# Designing a helical minibinder against a clostridial isochorismatase

This site posed a problem of mixed chemistry: exposed hydrophobic side chains lay among lysines and arginines, so a binder had to cover greasy surface while accommodating positive charge. The target was an isochorismatase from Clostridia, possibly a single domain of it, and the binder was an 80-residue helical miniprotein.

Target sequence: MNKALLVIDVQRVFIGEGHHKLFDYREDLLSDINGIIEDNKDNTVIYIYNYMKRNFINKLAPFHMYENTFESEPAEALNIISDYKFVKYEGNAFSNPDLDKLLKEKGIDTVEVIGLDGGACVPMTALGAAEKGYKVIVNSKGTDTFKLRANRKRKLEKKLKELGAEFK

Starting binder sequence: MEALLERFGVTDEEIEEMFRRAKLTEEEEEALYEAISPDLEALWEIAVLAEDGGIDEEDLPETKAALRRVLEKIKERARQ

Structure prediction before any mutation:
């Protein structure tokens, strides 16, 4: 087994000191994420960051995360142990083709996902990995779900289970 | 949120035109955003629920009301 850990959207706007008031992820999530990163220090660890496109509709969003802004930076307390990072503008991190390219170059066969949101980008990226033929692990200790996404989480996780994803 | 606005026939180009006509200073734009921030939060929460595909704009009077309030505030600024 050659495993990569994907750390998804752990950014200042969502979590940590000074996060946006809309987001209320559990207090111990960053600590749990950092523990999982440490457990994977001998594996490939990849950081995924989401940006909003600068358009007028996004100007009307109640929070922002544009490229080159403080809000879009990695959470201050996030443990960064590798230089592998990819940017995305959609929920599925495999929308950036360089992610799959790196995974193939390293001979990765198994993808473990953690980060935010447990009802959006995390399971959407897990589905993207499954569709690309990777064995998928969703680590629930390293995720949390925005209060209004419970139904979406359930639907996406049902699809993941049908595709044989492991939940731990 | 983009998908929700598109259901009501609101495009990025339409919003751009409203801002362009308003010719707001940075201070005025901050004041606008502050004034409509509760409406933006309400719209965003509804858009998150709509991600499940179970919300129709015809069934959401609050969605229509919140969008209307936001659009009217932008239009008022565009009239100068």
């Amino acid at each position: 087994m050659n495993k990569a850990l994907l750390v998804i959207d752990v950014q200042r706007v969502f979590i940590g000191e000074g996060h946006h008031k809309l987001f209320d992820y559990r207090e111990d999530l960053l600590s749990d994420i950092n523990g999982i990163i440490e457990d994977n220090k001998d594996n490939t660890v990849i950081y995924i960051y989401n940006y909003m496109k600068r358009n007028f509709i996004n100007k009307l969003a109640p929070f922002h995360m544009y490229e080159n802004t403080f809000e879009s930076e990695p959470a201050e307390a996030l443990n960064i142990i590798s230089d592998y990072k990819f940017v995305k503008y959609e929920g599925n991190a495999f929308s950036n083709p360089d992610l799959d390219k790196l995974l193939k170059e390293k001979g990765i066969d198994t993808v473990e996902v953690i980060g935010l949101d447990g009802g959006a980008c995390v399971p959407m990226t897990a589905l993207g990995a499954a569709e690309k033929g990777y064995k998928v692990i969703v680590n629930s200790k390293g995720t949390d779900t925005f209060k209004l996404r419970a139904n979406r989480k359930r639907k996406l996780e049902k699809k993941l289970k049908e595709l044989g994803a492991e939940f731990k | 949120m983009e998908a929700l606005l598109e259901r009501f026939g609101v495009t990025d180009e339409e919003i751009e035109e409203m801002f362009r006509r308003a010719k707001l200073t940075e201070e005025e734009e901050e004041a606008l955003y502050e004034a409509i921030s509760p409406d933006l939060e309400a719209l965003w929460e509804i858009a998150v629920l709509a991600e499940d595909g179970g919300i129709d704009e015809e069934d959401l009077p609050e969605t229509k009301a919140a969008l209307r309030r936001v659009l009217e505030k932008i239009k008022e600024r565009a009239r100068q």

All structures and effects on binding described here came from computational prediction, and none was tested in a laboratory.

In the starting model, the binder's first two helices met a short target helix carrying Phe56, Ile57, Lys59 and Leu60. Binder helix 3 ran across the target's loops, from Pro62 and Leu22 to Phe146 and Leu148, and ended near the target's Arg149 and Arg152. Each trial introduced one or two mutations into the reference, meaning the best design up to that point.

## The end of helix 3, its loop and helix 4

Trial 1 tested Asp52→Gln, and the predicted affinity was far lower than that of the starting design. Binder Asp52, in the loop after helix 3, had rested against target Asn151 and Arg152 and hydrogen-bonded to the Arg152 backbone. The variant could not be placed reliably on the target. A short, acidic side chain plausibly suited this basic patch better than a longer, neutral one.

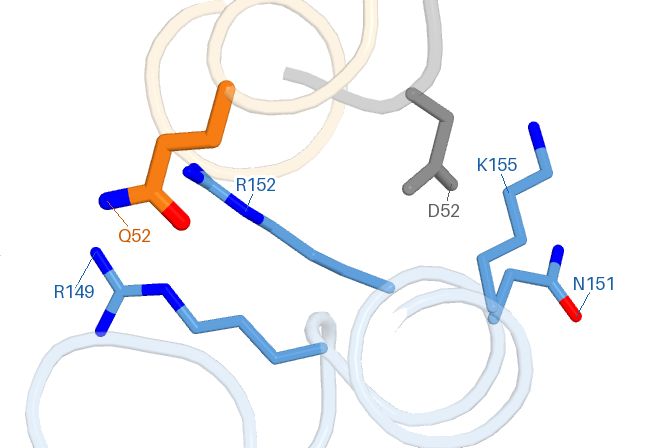
Asp52→Gln laid onto the earlier design's pose near target Arg149, Asn151, Arg152 and Lys155, with the old side chain gray, the new one orange and target residues blue. The close-ups each come from a single predicted structure, whose polar contacts are dashed; some don't hold up in repeat predictions, and the text doesn't count them.

In trial 2, under Gly54→Asp + Leu71→Phe, the modelled affinity moved upward, and the pair became part of the reference. Binder loop position 54 made no consistent target contact with either side chain. In helix 4, Phe71 grazed target Leu60, which Leu71 had not reached, and binder Ile15 gained a contact with target Ile57. Extra hydrophobic cover or added negative charge might have helped, but neither mutation was tested alone.

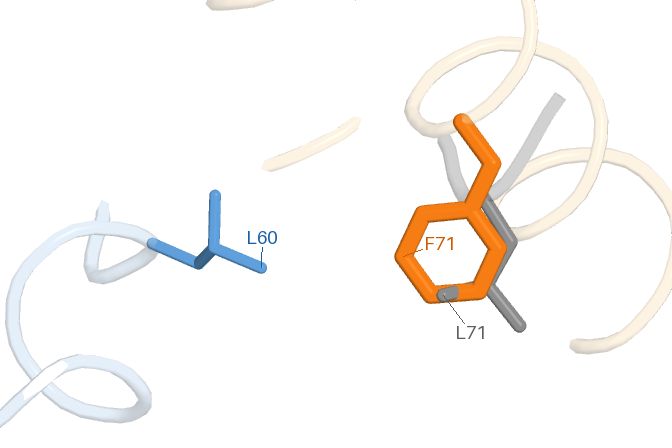
Leu71→Phe with target Leu60.

Carrying Glu51→Tyr in trial 3, the binder was predicted to interact much more weakly than the reference. Glu51, at the end of helix 3, had formed salt bridges with target Arg149 and Arg152. Tyrosine still lay against Arg152 but could not pair with its charge, and binder Val48 lost its packing on target Phe146 and Arg149. A new backbone hydrogen bond between binder Asp52 and target Lys155 did not compensate. The carboxylate probably helped hold this end of the helix in place.

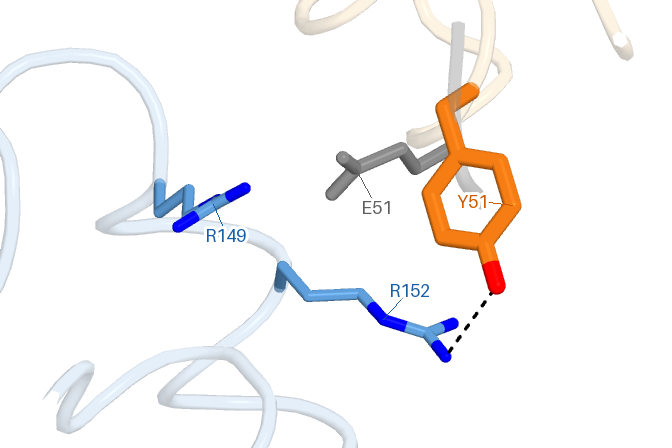
Glu51→Tyr with target Arg149 and Arg152.

For Ile74→Pro, in trial 4, the computed affinity was similar to that of the reference, which stayed unchanged. Ile74, in helix 4, had only brushed target Leu60, and proline made no lasting contact. Proline usually disrupts a helix, so its tolerance suggested that the interface depended little on this stretch near the binder's C-terminus.

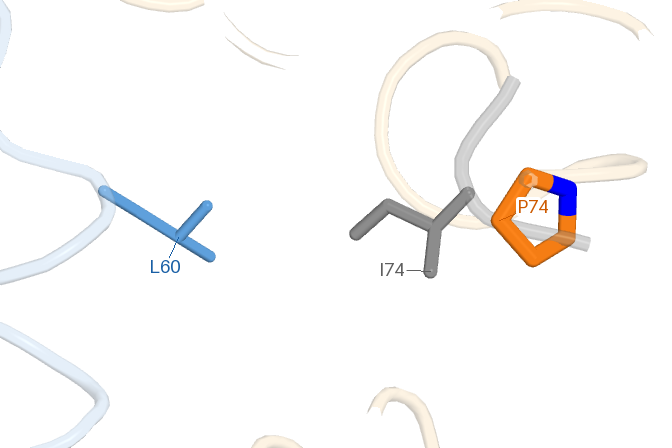
Ile74→Pro with target Leu60.

## The middle and start of helix 3

Under Leu40→Ser, in trial 5, the predicted affinity rose, and the mutation was carried forward. Leu40 had packed against target Leu60 and Pro62, whereas serine touched only Pro62. Meanwhile, binder Met1 gained contacts with target Leu60 and Ala61. The smaller side chain may have made room for the N-terminus to settle against the target, so that another residue took over the hydrophobic cover.

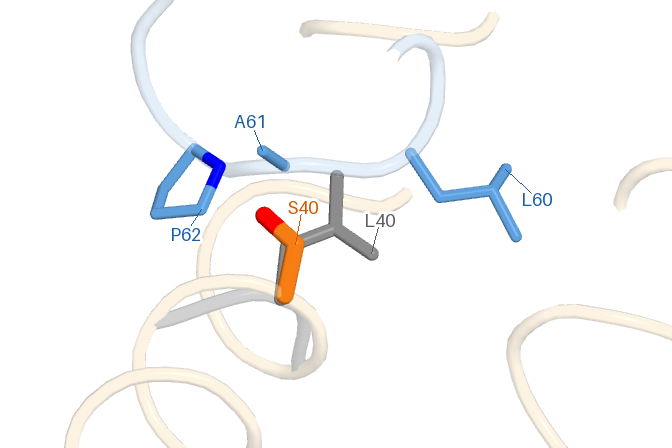
Leu40→Ser with target Leu60, Ala61 and Pro62.

With Glu26→Pro, in trial 6, the modelled interaction matched that of the reference, and the mutation was not kept. Neither side chain made a persistent contact with the target. Position 26 lay at the start of helix 3, where proline is generally easy to accommodate because the first turn does not need its backbone amides for helical hydrogen bonds.

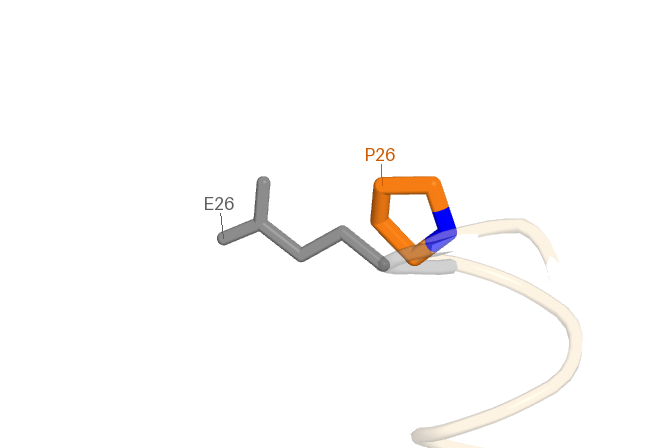
Glu26→Pro, with no target residue close enough to be drawn.

## Around target Phe56, Ile57 and Lys21

Trial 7 combined Phe19→Leu + Glu41→Lys, and the predicted affinity was far below that of the reference. Phe19, in helix 2, had packed against target Phe56, Lys59 and Leu60. Glu41, in helix 3, had formed a salt bridge with target Lys21 and touched Leu22 and Pro62. The variant had no dependable bound arrangement. Removing an aromatic ring and setting lysine opposite lysine were both plausible causes, and this trial could not separate them.

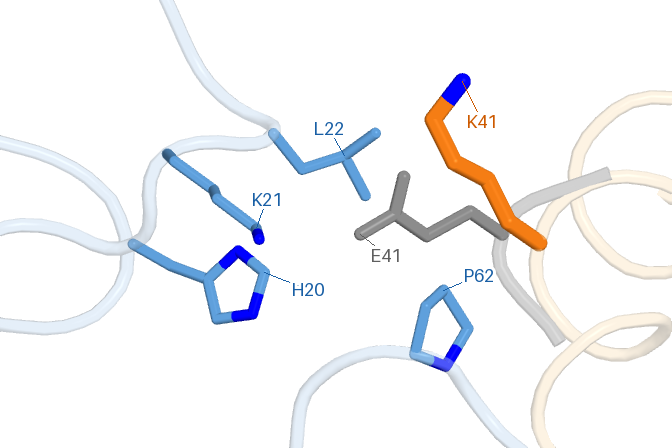
Glu41→Lys with target His20, Lys21, Leu22 and Pro62.

Under Phe19→Met, in trial 8, the computed affinity fell sharply. The model no longer settled on a binding geometry, leaving no new contacts to inspect. Methionine is hydrophobic but flexible, and it probably could not replace the broad, rigid face that phenylalanine had presented to target Phe56, Lys59 and Leu60.

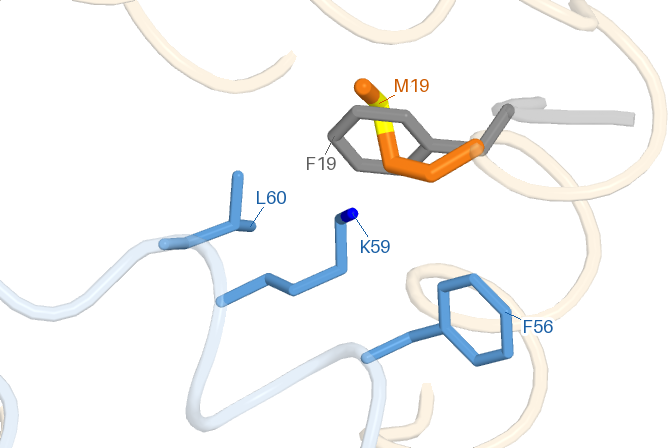
Phe19→Met laid onto the earlier design's pose, with target Phe56, Lys59 and Leu60.

Carrying Phe19→Tyr in trial 9, the binder was expected to bind far more weakly than the reference. Its position on the target was again uncertain, although the ring had been preserved and only a hydroxyl added. The space beside target Phe56 and Leu60 may have offered that group neither room nor a hydrogen-bonding partner. Aromatic character alone appeared insufficient.

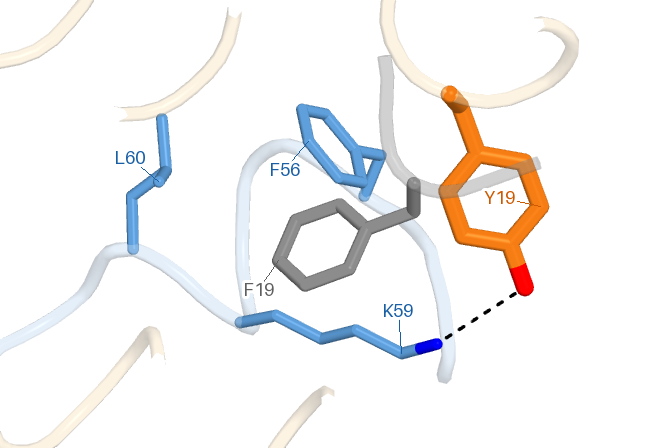
Phe19→Tyr with target Phe56, Lys59 and Leu60.

For Met1→Ala + Glu2→Lys, in trial 10, the predicted affinity was much lower than that of the reference. Binder Met1 had covered target Leu60 and Ala61, while Glu2, in helix 1, had rested on target Ile57. No trustworthy complex emerged. Alanine removed most of a hydrophobic side chain and lysine reversed a charge near target Lys53, so either could have contributed.

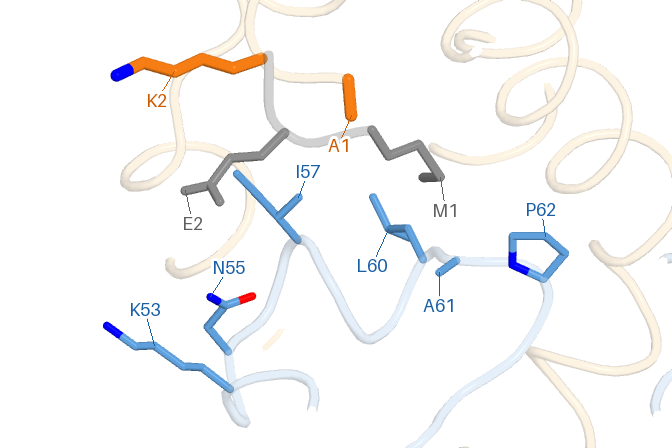
Met1→Ala + Glu2→Lys with target Lys53, Asn55, Ile57, Leu60, Ala61 and Pro62.

In trial 11, under Phe19→Gln + Glu41→Asp, the modelled affinity dropped steeply, and the binder could not be docked with confidence. Glutamine put a polar amide where the ring had met target Phe56 and Leu60. Aspartate kept the charge that had paired with target Lys21, but with a shorter reach. Given the single substitutions at position 19, losing phenylalanine could have been enough, and the effect of Asp41 remained unknown.

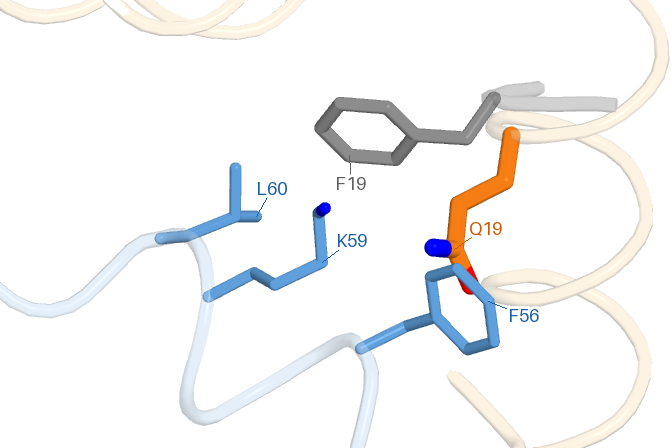
Phe19→Gln laid onto the earlier design's pose, with target Phe56, Lys59 and Leu60.

With Glu2→Arg, in trial 12, the predicted interaction was far weaker than that of the reference. The variant lacked a reliable placement even with Met1 intact. Glu2's packing on target Ile57 did not readily explain so large an effect. Repulsion from the basic target surface, including nearby Lys53, was a reasonable inference that also fitted the lysine in trial 10.

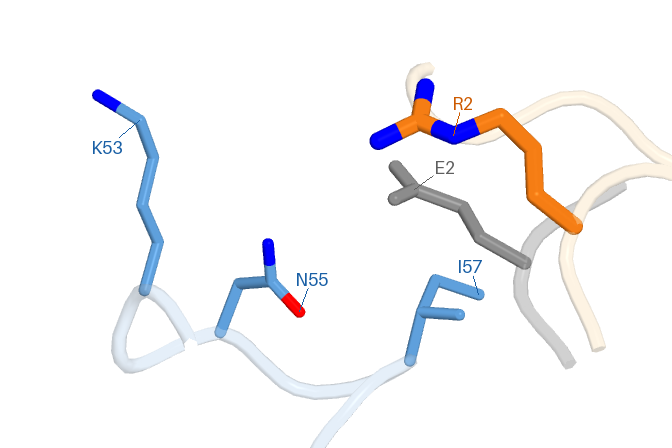
Glu2→Arg with target Lys53, Asn55 and Ile57.

## Helix 3 along target Lys59 to His64

Trial 13 introduced Tyr33→Glu, and the computed affinity was similar to that of the reference, so tyrosine stayed. Binder Tyr33 had lain against target Lys59 and His64, while glutamate made only a glancing contact with Lys59. Either the ring contributed little, or a favorable charge near the lysine offset the lost packing.

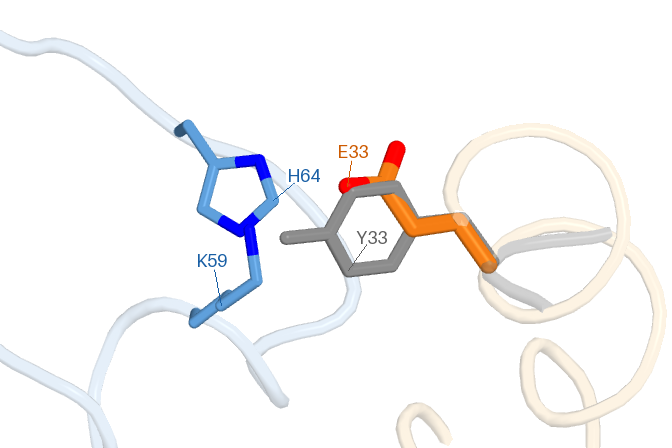
Tyr33→Glu with target Lys59 and His64.

Under Ser37→Gln, in trial 14, the predicted affinity increased, and this variant became the reference. Binder Ser37 had scarcely reached target Lys21, whereas glutamine packed against target Pro62. Its longer side chain probably filled space over the proline ring, one helical turn from Ser40, while retaining a polar tip that could face water.

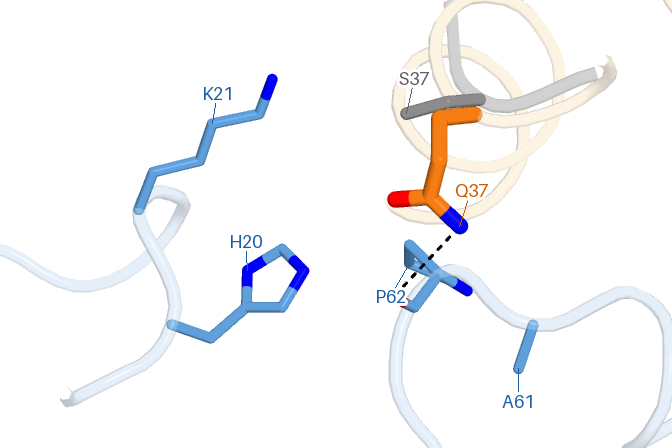
Ser37→Gln with target His20, Lys21, Ala61 and Pro62.

## Helix 2 and the loop after helix 3

Carrying Phe19→His in trial 15, the binder formed a much weaker modelled interaction than the reference. Histidine kept the contact with target Phe56 but lost those with Lys59 and Leu60. Binder Ile15 gained packing on target Ile57, and binder Glu16 hydrogen-bonded to the backbone of Phe56 and Ile57. However, binder Met1 and Glu2 lost their packing on the target. The smaller, more polar ring seemed to shift the fit of the N-terminal helices, at a cost the new bonds did not repay.

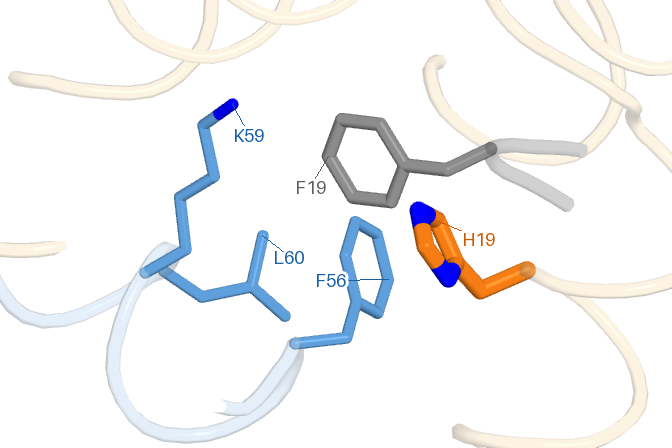
Phe19→His with target Phe56, Lys59 and Leu60.

For Glu16→Gln, in trial 16, the predicted affinity was about equal to that of the reference, and the mutation was not adopted. Both side chains packed against target Phe56, suggesting that this helix 2 position did not need its charge. A salt bridge appeared elsewhere, between binder Asp52 and target Lys155, without an evident benefit.

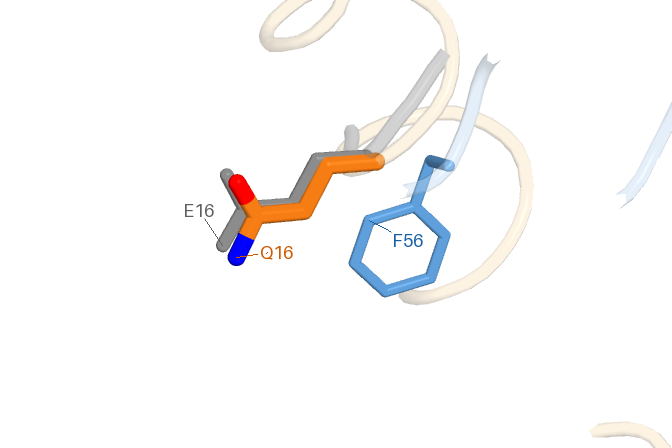
Glu16→Gln with target Phe56.

In trial 17, under Glu16→Gln + Asp52→Gln, the computed affinity moved downward, and the reference was retained. Gln16 still packed on target Phe56. Gln52 kept aspartate's contact with target Arg152 and added hydrogen bonds to the backbone of Leu148, Asn151 and Arg152, plus a backbone hydrogen bond with Lys155. Since Glu16→Gln alone had made little difference, Gln52 was the likely cause, in agreement with trial 1. Negative charge here apparently mattered more than extra hydrogen bonds.

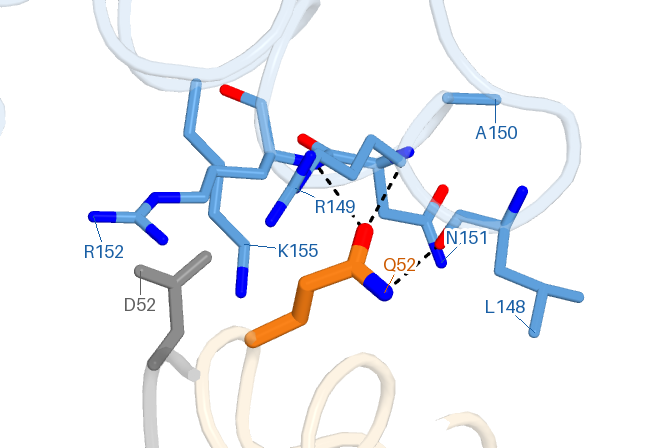
Asp52→Gln with target Leu148, Arg149, Ala150, Asn151, Arg152 and Lys155.

## The whole interface

The best design was the one from trial 14, carrying Ser37→Gln + Leu40→Ser + Gly54→Asp + Leu71→Phe. It was predicted to bind far better than the starting design, and its interface was modelled with confidence.

Final binder sequence: MEALLERFGVTDEEIEEMFRRAKLTEEEEEALYEAIQPDSEALWEIAVLAEDGDIDEEDLPETKAALRRVFEKIKERARQ

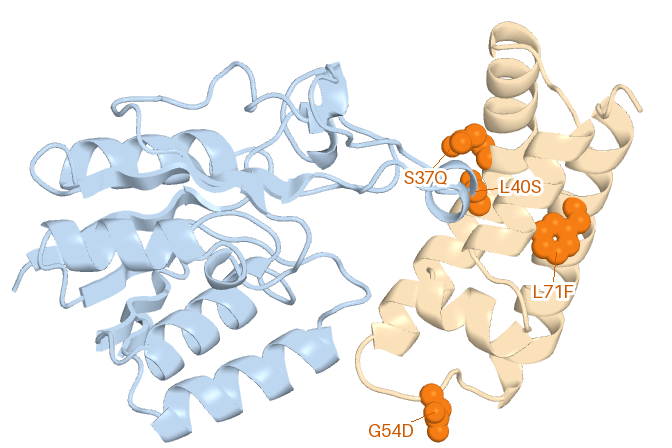
The final complex, with the target pale blue, the binder pale orange and the side chains that differ from the start shown as orange spheres.

The predictions favored phenylalanine at binder position 19, against target Phe56, Lys59 and Leu60. Methionine, tyrosine and histidine each caused a large predicted loss. Around target Pro62, they favored a small serine at position 40 and a longer glutamine at 37, with binder Met1 covering target Leu60 and Ala61. Asp54 and Phe71 were supported only as a pair, while positions 16, 26, 33 and 74 each tolerated the substitution tried.

Other contacts were present in both the starting and final models but were never tested alone. Binder Trp44 packed against target Leu22, Phe23, Pro62, Phe63 and Phe146, and binder Val48 and Leu49 covered target Leu148. Binder Asp12 hydrogen-bonded to the backbone of target Phe56 and Ile57, while binder Glu29 and Glu41 paired with target Lys59 and Lys21, respectively.

Around this hydrophobic center, the predictions favored acidic side chains, particularly binder Glu51 and Asp52 beside target Arg149 and Arg152. They argued against neutralizing either one, placing a positive charge at position 2, or replacing Phe19 even with a close chemical relative.